Side-chain edits in an antibody Fv designed against a YlxR domain-containing protein

The target was a YlxR domain-containing protein from Bacillota.

Target sequence: MKVRKMPLRKCIGCMESKPKKELIRIVRSKDGEMKLDVTGKSAGRGAYICNDMDCFKKMHKKKGLNKAFQQEVDEAIYKQLQEELIKNGE

Starting Fv, numbered sequentially along each chain: VH: EVQLVESGGGLVQPGRSLTLSCGASGFTFSNYYMHWVRQAPGKGLEWVSGINPSSRLTGYADSVKGRFIISRDNAKNSLYLHMRSLTAEDTALYYCAKDPLKGSRSESGIKYWGQGTLVTVSS VL: QSVLTQPPSVSAAPGQKVAISCSGSTSDIGYLSVSWYQQFPGTAPKLLLYDNKKRPSGIPDRFSGSKSGTSATLGITGLQTGDEAVYFCSTFDFVDVVGLFGGGTKLTVL

Predicted starting complex, target first:
């Protein structure tokens, strides 16, 4: 009997590896917009973060989205994603 | 056209409480951080408090922390500041302000601040 | 105690240009967007610039902004007597919900 390991991803806030299902995916769409991908099915490049405001704060201070997506990311996008993360925790 | 109208200011004795209100129109109120900013007579601007769209995040200047409570009602497009334990140092014109980041439509040279409501704390 | 530092006053003749500085710490400016406000006596402050350099509609392009490191600058060219006002810089940390204003700079157009 074979036991399959859960896929792991690194949180771009705390930098810890966790099961993918414990993380929230951030996706960049074709038009360059970024959003939370709660289904995990959205097309595009993704990065992962804990559903945790402390991890968002750590990521924001080190410009974690800029690094993950290899581009400059406006402050307004960080603010938008923070609000989406807050709504997701409801 | 963005409009912010403050009300509820007045003359109060030290130690009393007062609630300020701000009615908003001309923008999608529920999309923005909102702020209270005050200006004592002849002085500069002091950020007092802020609140995010969902009311889950709030912040306060050290000078008012523990005494003031910010809140909002997105269904009524209204922002509030409940002020307790007032002192003479709280005497100021209080402005309601919309955060400038994130607009749903074209920006114009419109006012992002109200006209202010005067709070005077004096015995 | 967080502080945004501005010169208390600047002056120049009509038609000239000025720069108004705003400085602070890495946490007060370096990581944050800077906004600039204009205030005439007896009136509410008016937004001139946000996100370091973006102009709202209706603000002429002779108002400009920049940020480098822990310093931000409001530039005004083609000075007019109607530009006499107090100019404030401001930052807002939306994660910690903390706002700051500089002390203001009085511009005199001579």
């Amino acid at each position: 009997m074979k036991v399959r390991k859960m896929p792991l991803r690194k949180c771009i806030g705390c930098m810890e590896s966790k099961p993918k299902k414990e993380l929230i995916r951030i996706v960049r769409s074709k038009d360059g917009e970024m959003k939370l991908d709660v289904t995990g099915k959205s097309a595009g490049r993704g990065a992962y973060i804990c559903n945790d405001m402390d991890c968002f704060k750590k990521m924001h201070k080190k410009k974690g989205l800029n690094k993950a997506f290899q581009q400059e990311v406006d402050e307004a996008i960080y603010k938008q994603l923070q609000e989406e993360l807050i709504k997701n925790g409801e | 056209e963005v409009q912010l109208v403050e009300s509820g200011g007045g003359l109060v004795q030290p130690g009393r409480s007062l609630t300020l209100s701000c009615g908003a129109s001309g923008f999608t109120f529920s999309n923005y951080y909102m702020h209270w900013v005050r200006q004592a007579p002849g002085k500069g601007l002091e950020w007092v408090s802020g609140i995010n769209p969902s009311s889950r995040l709030t912040g306060y200047a050290d000078s008012v922390k523990g005494r003031f409570i910010i809140s909002r009602d997105n269904a009524k497009n209204s922002l509030y500041l409940h002020m307790r334990s007032l002192t003479a140092e709280d005497t100021a014109l209080y402005y309601c302000a919309k955060d400038p980041l994130k607009g749903s439509r074209s920006e114009s040279g419109i006012k992002y601040w109200g006209q202010g409501t005067l709070v005077t704390v004096s015995s | 105690q967080s502080v945004l530092t501005q010169p208390p006053s600047v002056s120049a003749a009509p038609g000239q240009k000025v720069a108004i500085s705003c400085s602070g710490s890495t946490s007060d400016i370096g990581y944050l967007s800077v906004s600039w406000y204009q205030q005439f006596p007896g009136t509410a402050p008016k937004l001139l610039l946000y996100d370091n350099k973006k102009r709202p509609s209706g603000i002429p392009d002779r108002f400009s902004g920049s940020k480098s490191g822990t310093s931000a600058t409001l530039g005004i060219t083609g000075l007019q007597t109607g530009d006499e006002a107090v100019y404030f810089c401001s930052t807002f940390d939306f994660v910690d919900v903390v706002g700051l204003f500089g002390g203001g700079t009085k511009l005199t157009v001579l």

All structures and outcomes described here were computed, and no affinity was measured.

1. The first mutant carried VH S54R, replacing a CDR-H2 serine that grazed target E83 and I86. With this edit in place, the Fv was predicted to underperform the incumbent, the starting design. No reliable complex emerged. Arginine might have complemented the glutamate, but was perhaps too long for this position.

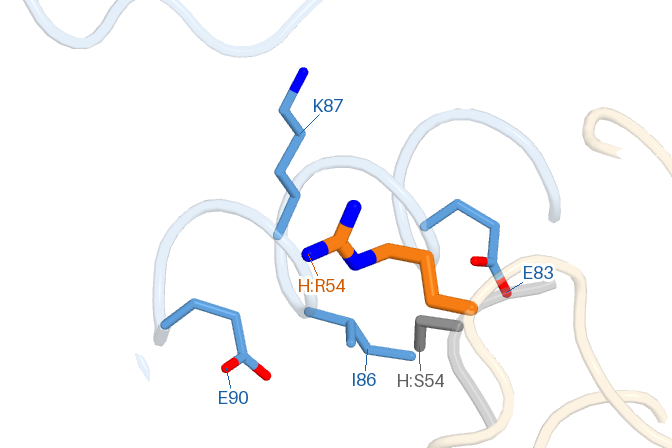
VH S54R near target E83, I86, K87 and E90, with the old side chain gray, the new one orange and target residues blue. Each close-up shows one of several predicted models, with close polar atoms joined by dashes; only those that persist from model to model count as bonds in the text.

2. This mutant combined VH L101F and VL F94W. The CDR-H3 leucine had rested against target K79, and the CDR-L3 phenylalanine against target H60, Y78, K79 and Q82. Predicted binding fell sharply. The pose became uncertain, and either larger side chain could have crowded the area around K79.

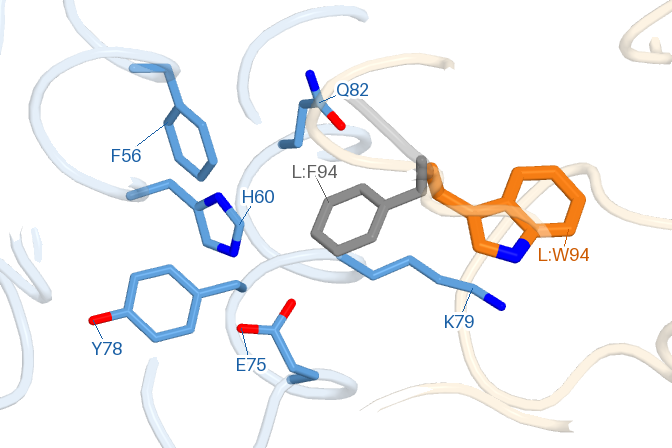
VL F94W among target F56, H60, E75, Y78, K79 and Q82.

3. VL F94W was next paired with VH Y33H. This CDR-H1 tyrosine had lain against target K79 and hydrogen-bonded to target Q82 and E83. The incumbent was predicted to remain by far the better binder. The mutant could not be placed reliably. The shared tryptophan was a suspect, although the shorter histidine may also have missed the tyrosine's partners.

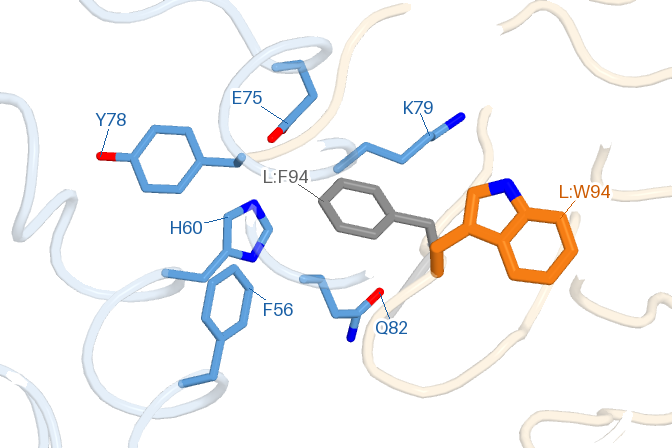
VL F94W overlaid on the earlier design's pose, with target F56, H60, E75, Y78, K79 and Q82.

4. VH L57F changed a CDR-H2 leucine that lay against target I86. Following this edit, the Fv was expected to bind far less tightly. No dependable pose was found. Since both side chains are hydrophobic, the ring's size or shape was the likelier problem.

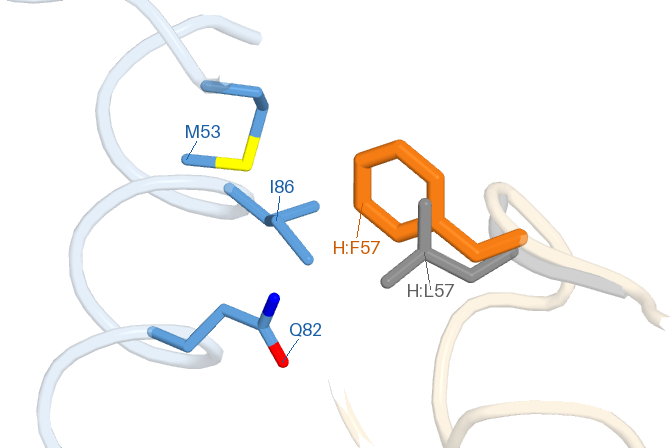
VH L57F overlaid on the earlier design's pose, with target M53, Q82 and I86.

5. VH K102E reversed the charge of a CDR-H3 residue with no persistent target contact. The mutant appeared to outbind the incumbent in the prediction, and replaced it. The glutamate only brushed target A76 and K79, while VH L101 gained packing against A76. Removing a positive charge near K79 plausibly eased repulsion.

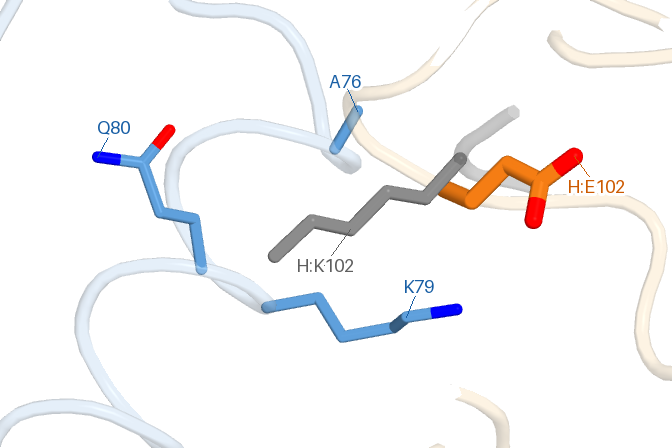
VH K102E beside target A76, K79 and Q80.

6. VH L101K was combined with VL S33R. The leucine had contacted target E75 and A76, with a backbone hydrogen bond to target K79, and the CDR-L1 serine had skimmed E75. Computed binding dropped steeply, leaving the complex poorly defined. Either new positive charge may have been repelled by K79, despite the nearby glutamate.

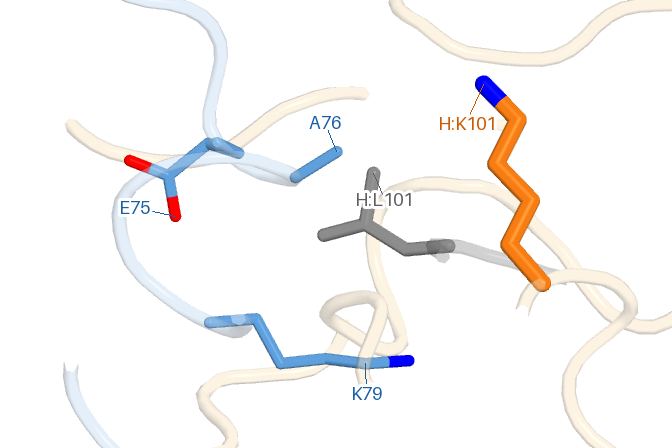
VH L101K overlaid on the earlier design's pose, with target E75, A76 and K79.

7. VH D99S replaced the CDR-H3 aspartate that formed a salt bridge with target K79. The prediction left the incumbent a much stronger binder than this mutant, whose placement was uncertain. A short, neutral serine presumably could not stand in for the carboxylate.

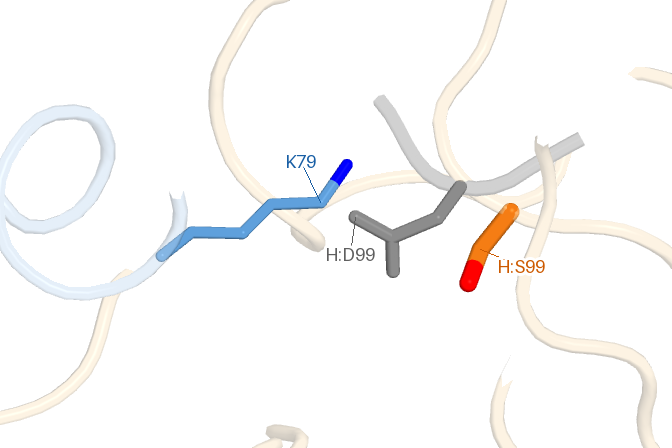
VH D99S with target K79.

8. This mutant carried VH P53I and VL F94L. The CDR-H2 proline had sat against target E83, and the phenylalanine against target H60, Y78, K79 and Q82. Following these edits, much weaker binding was expected. No trustworthy pose was obtained. Losing either the proline's backbone constraint or the broad aromatic face could have been responsible.

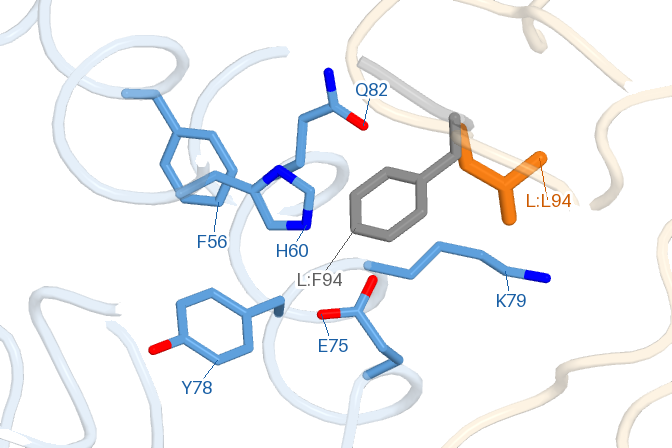
VL F94L overlaid on the earlier design's pose, with target F56, H60, E75, Y78, K79 and Q82.

9. VH L101G and E102G were introduced together. The leucine had contacted target E75, A76 and, through its backbone, K79; the glutamate had grazed A76 and K79. With both glycines in place, the Fv was predicted to outbind the incumbent, and succeeded it. The glycines made only slight contact, but VH S54 gained a hydrogen bond to target E83, VL D51 met target E75, and VL F94 reached target F56. VL Y31 lost a backbone hydrogen bond to target K63, and VL V95 lost contact with target H60. A slimmer, more flexible CDR-H3 may have let the Fv settle differently, though neither edit could be credited alone.

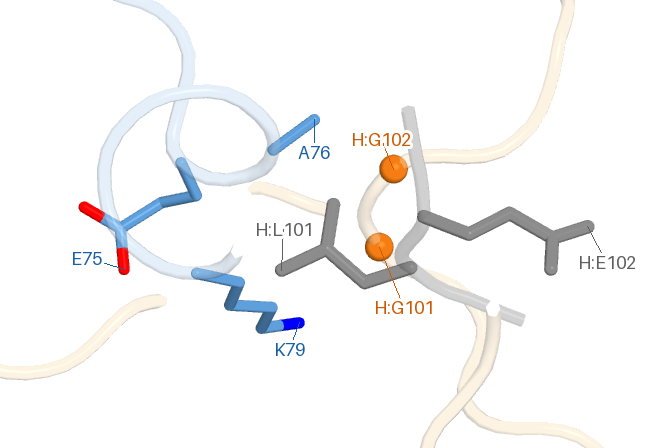
VH L101G and E102G near target E75, A76 and K79.

10. VL V95Y enlarged a CDR-L3 valine that rested on target F56 and K57. Predicted binding went down. The tyrosine kept both contacts, reached target Q82 and H60, and hydrogen-bonded to the latter. Around target E75, VL S33 gained a hydrogen bond and VL F94 gained packing, while VL D51 traded packing for a close approach of like charges. VH Y33 lost its packing on target K79, and VL F94 on F56. The ring seemed to win local contacts by shifting the wider interface.

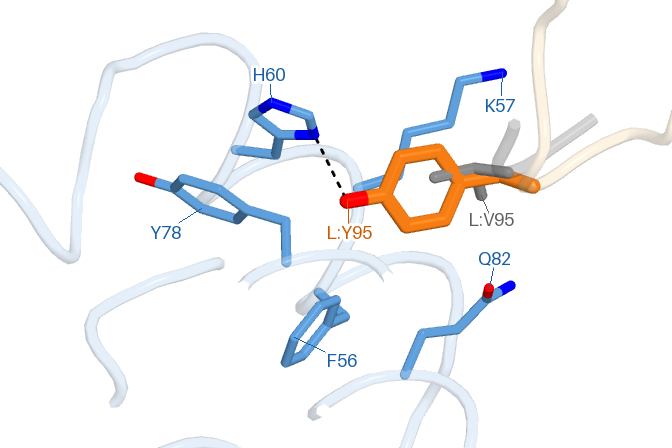
VL V95Y among target F56, K57, H60, Y78 and Q82.

11. VH G101L was paired with VH S108E, both in CDR-H3. The glycine had brushed target K79, and the serine had no lasting target contact. The incumbent was computed to be much the better binder. The leucine packed against target E75 and K79 and regained its backbone hydrogen bond, but VL D51 lost its packing on E75. The glutamate found no partner. Renewed bulk at 101 was a possible cause, though not an isolated one.

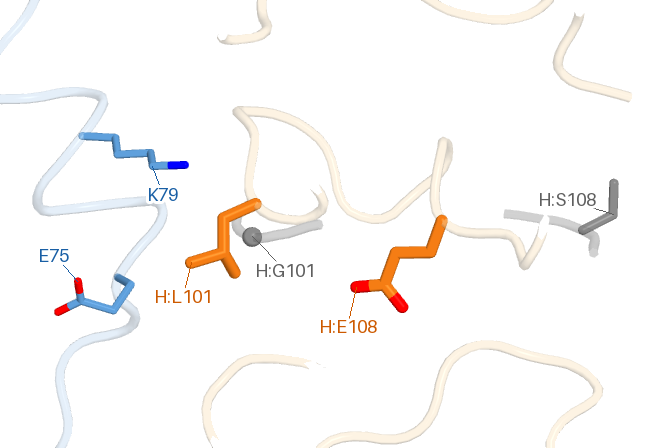
VH G101L and S108E, with target E75 and K79.

12. VH R56G removed a CDR-H2 side chain that lay along target I86 and E90. Following this edit, the Fv was expected to bind far more weakly. Glycine held no stable contact. Arginine had probably suited the site by offering an aliphatic stem to the isoleucine and a positive tip near the glutamate.

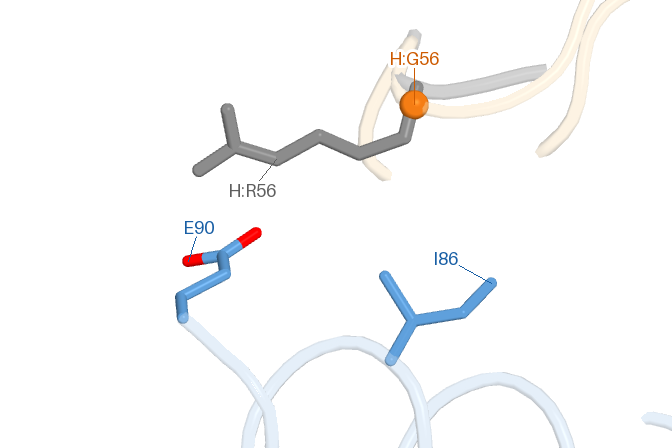
VH R56G opposite target I86 and E90.

13. VL V95L and D96Y changed adjacent CDR-L3 residues. The valine had touched target F56 and K57, and the aspartate had packed against K57 and formed a salt bridge with it. With both edits, the Fv was predicted to fall far short of the incumbent. The leucine added target H60, and the tyrosine still touched K57, but the salt bridge disappeared and VL F94 again lost F56. Either the missing charge or the added bulk could have mattered.

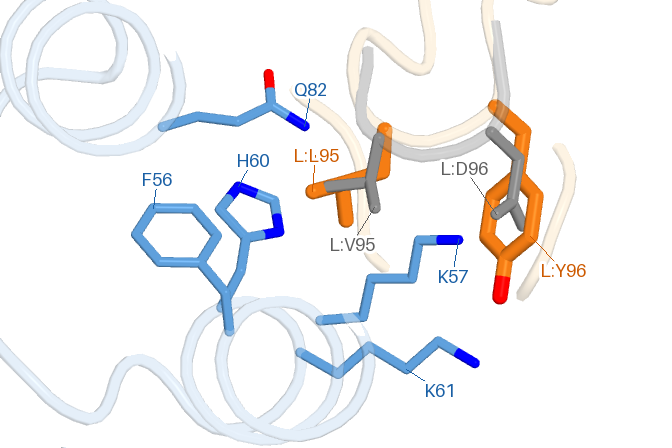
VL V95L and D96Y with target F56, K57, H60, K61 and Q82.

14. VH P53Q accompanied VH G101L. The proline had contacted target E83, and the glycine had grazed target K79. Computed binding declined greatly, and the pose was unresolved. Both positions had been altered in earlier unfavorable pairs, so neither could be singled out.

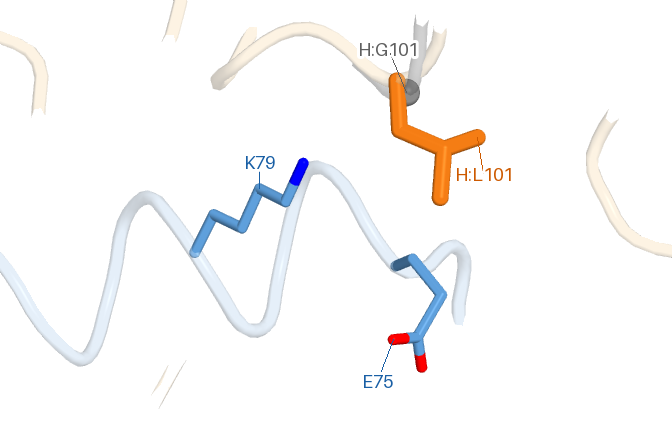
VH G101L beside target E75 and K79.

15. VH G103D added a negative charge at a CDR-H3 position with no sustained target contact. The mutant was predicted to outperform the incumbent, and took its place. The aspartate also stayed clear of the target, so contacts did not explain the gain. Loop conformation or longer-range attraction to the lysine-rich target may have contributed.

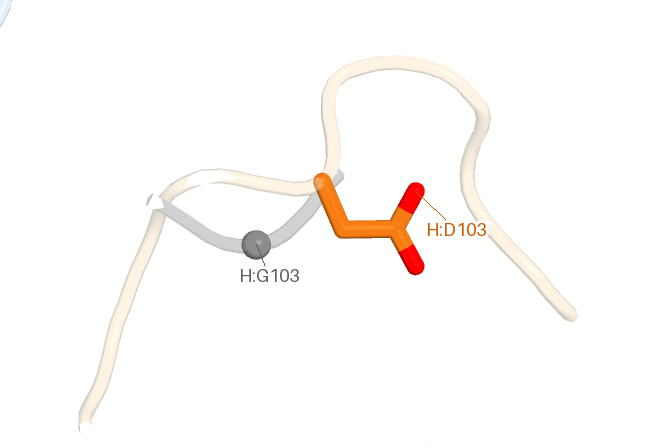
VH G103D, with no target residue close enough to be drawn.

16. VH D99S was made in this new background, where the aspartate still formed a salt bridge with target K79. Following the edit, the Fv was expected to bind less tightly. The serine only skimmed K79, while VH R56 gained packing against target E90. The penalty was milder than before, but again pointed to the value of the charge pair.

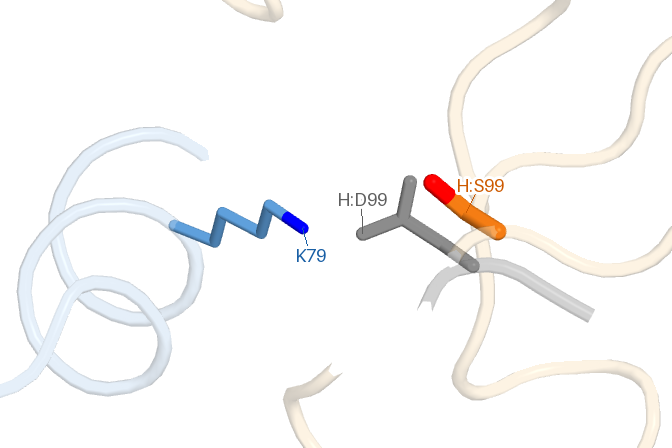
VH D99S near target K79.

17. VL Y31R replaced a CDR-L1 tyrosine that lay against target K61. With arginine there, the Fv was predicted to underperform the incumbent. Packing against K61 persisted, but the new positive charge came close to target K57, which probably repelled it.

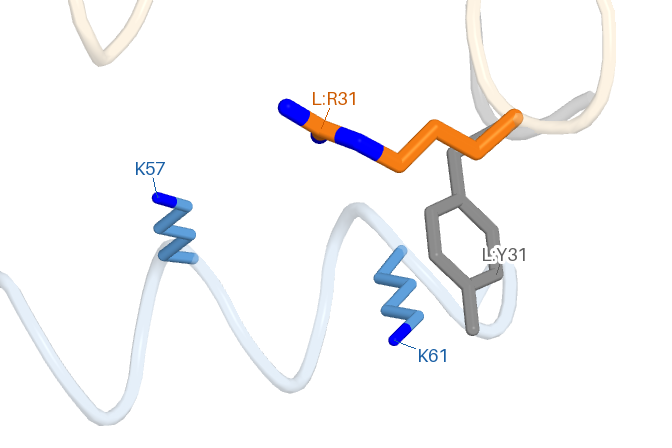
VL Y31R with target K57 and K61.

The best design overall was mutant 15, which differed from the start by VH L101G, K102G and G103D. It had a confidently modelled interface and was predicted to bind far better than the starting Fv.

Final sequence: VH: EVQLVESGGGLVQPGRSLTLSCGASGFTFSNYYMHWVRQAPGKGLEWVSGINPSSRLTGYADSVKGRFIISRDNAKNSLYLHMRSLTAEDTALYYCAKDPGGDSRSESGIKYWGQGTLVTVSS VL: QSVLTQPPSVSAAPGQKVAISCSGSTSDIGYLSVSWYQQFPGTAPKLLLYDNKKRPSGIPDRFSGSKSGTSATLGITGLQTGDEAVYFCSTFDFVDVVGLFGGGTKLTVL

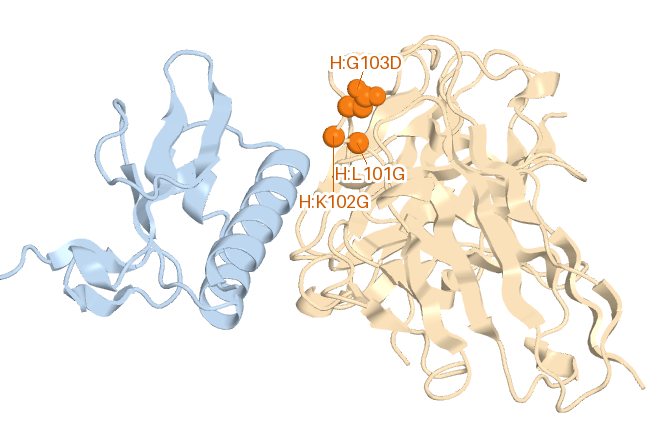
The final complex, with the target pale blue, the Fv pale orange and side chains differing from the start as orange spheres.

The predictions favored a binder that met the target's helical lysines with carboxylates: VH D99 for K79 and, less directly tested, VL D96 for K57. Positive charge suited particular acidic loop residues, with VH R56 reaching across target I86 to E90, and the untested VL K54 pairing with target D74. Small polar side chains at VH N52 and S54 hydrogen-bonded to target E83, and VH Y33 to target Q82.

Packing favored the existing shapes: leucine at VH 57 against target I86, valine at VL 95 against target F56 and K57, and tyrosine at VL 31 against target K61. The best design also kept VH P53 on target E83 and VL F94 among target F56, H60, Y78, K79 and Q82, although these two, like VH Y33, were never edited alone. At VH 101–103, the predictions preferred two glycines and an aspartate, which made little direct contact. They argued against enlarging side chains that already fitted, removing salt bridges, and placing positive charge near target K57 or K79.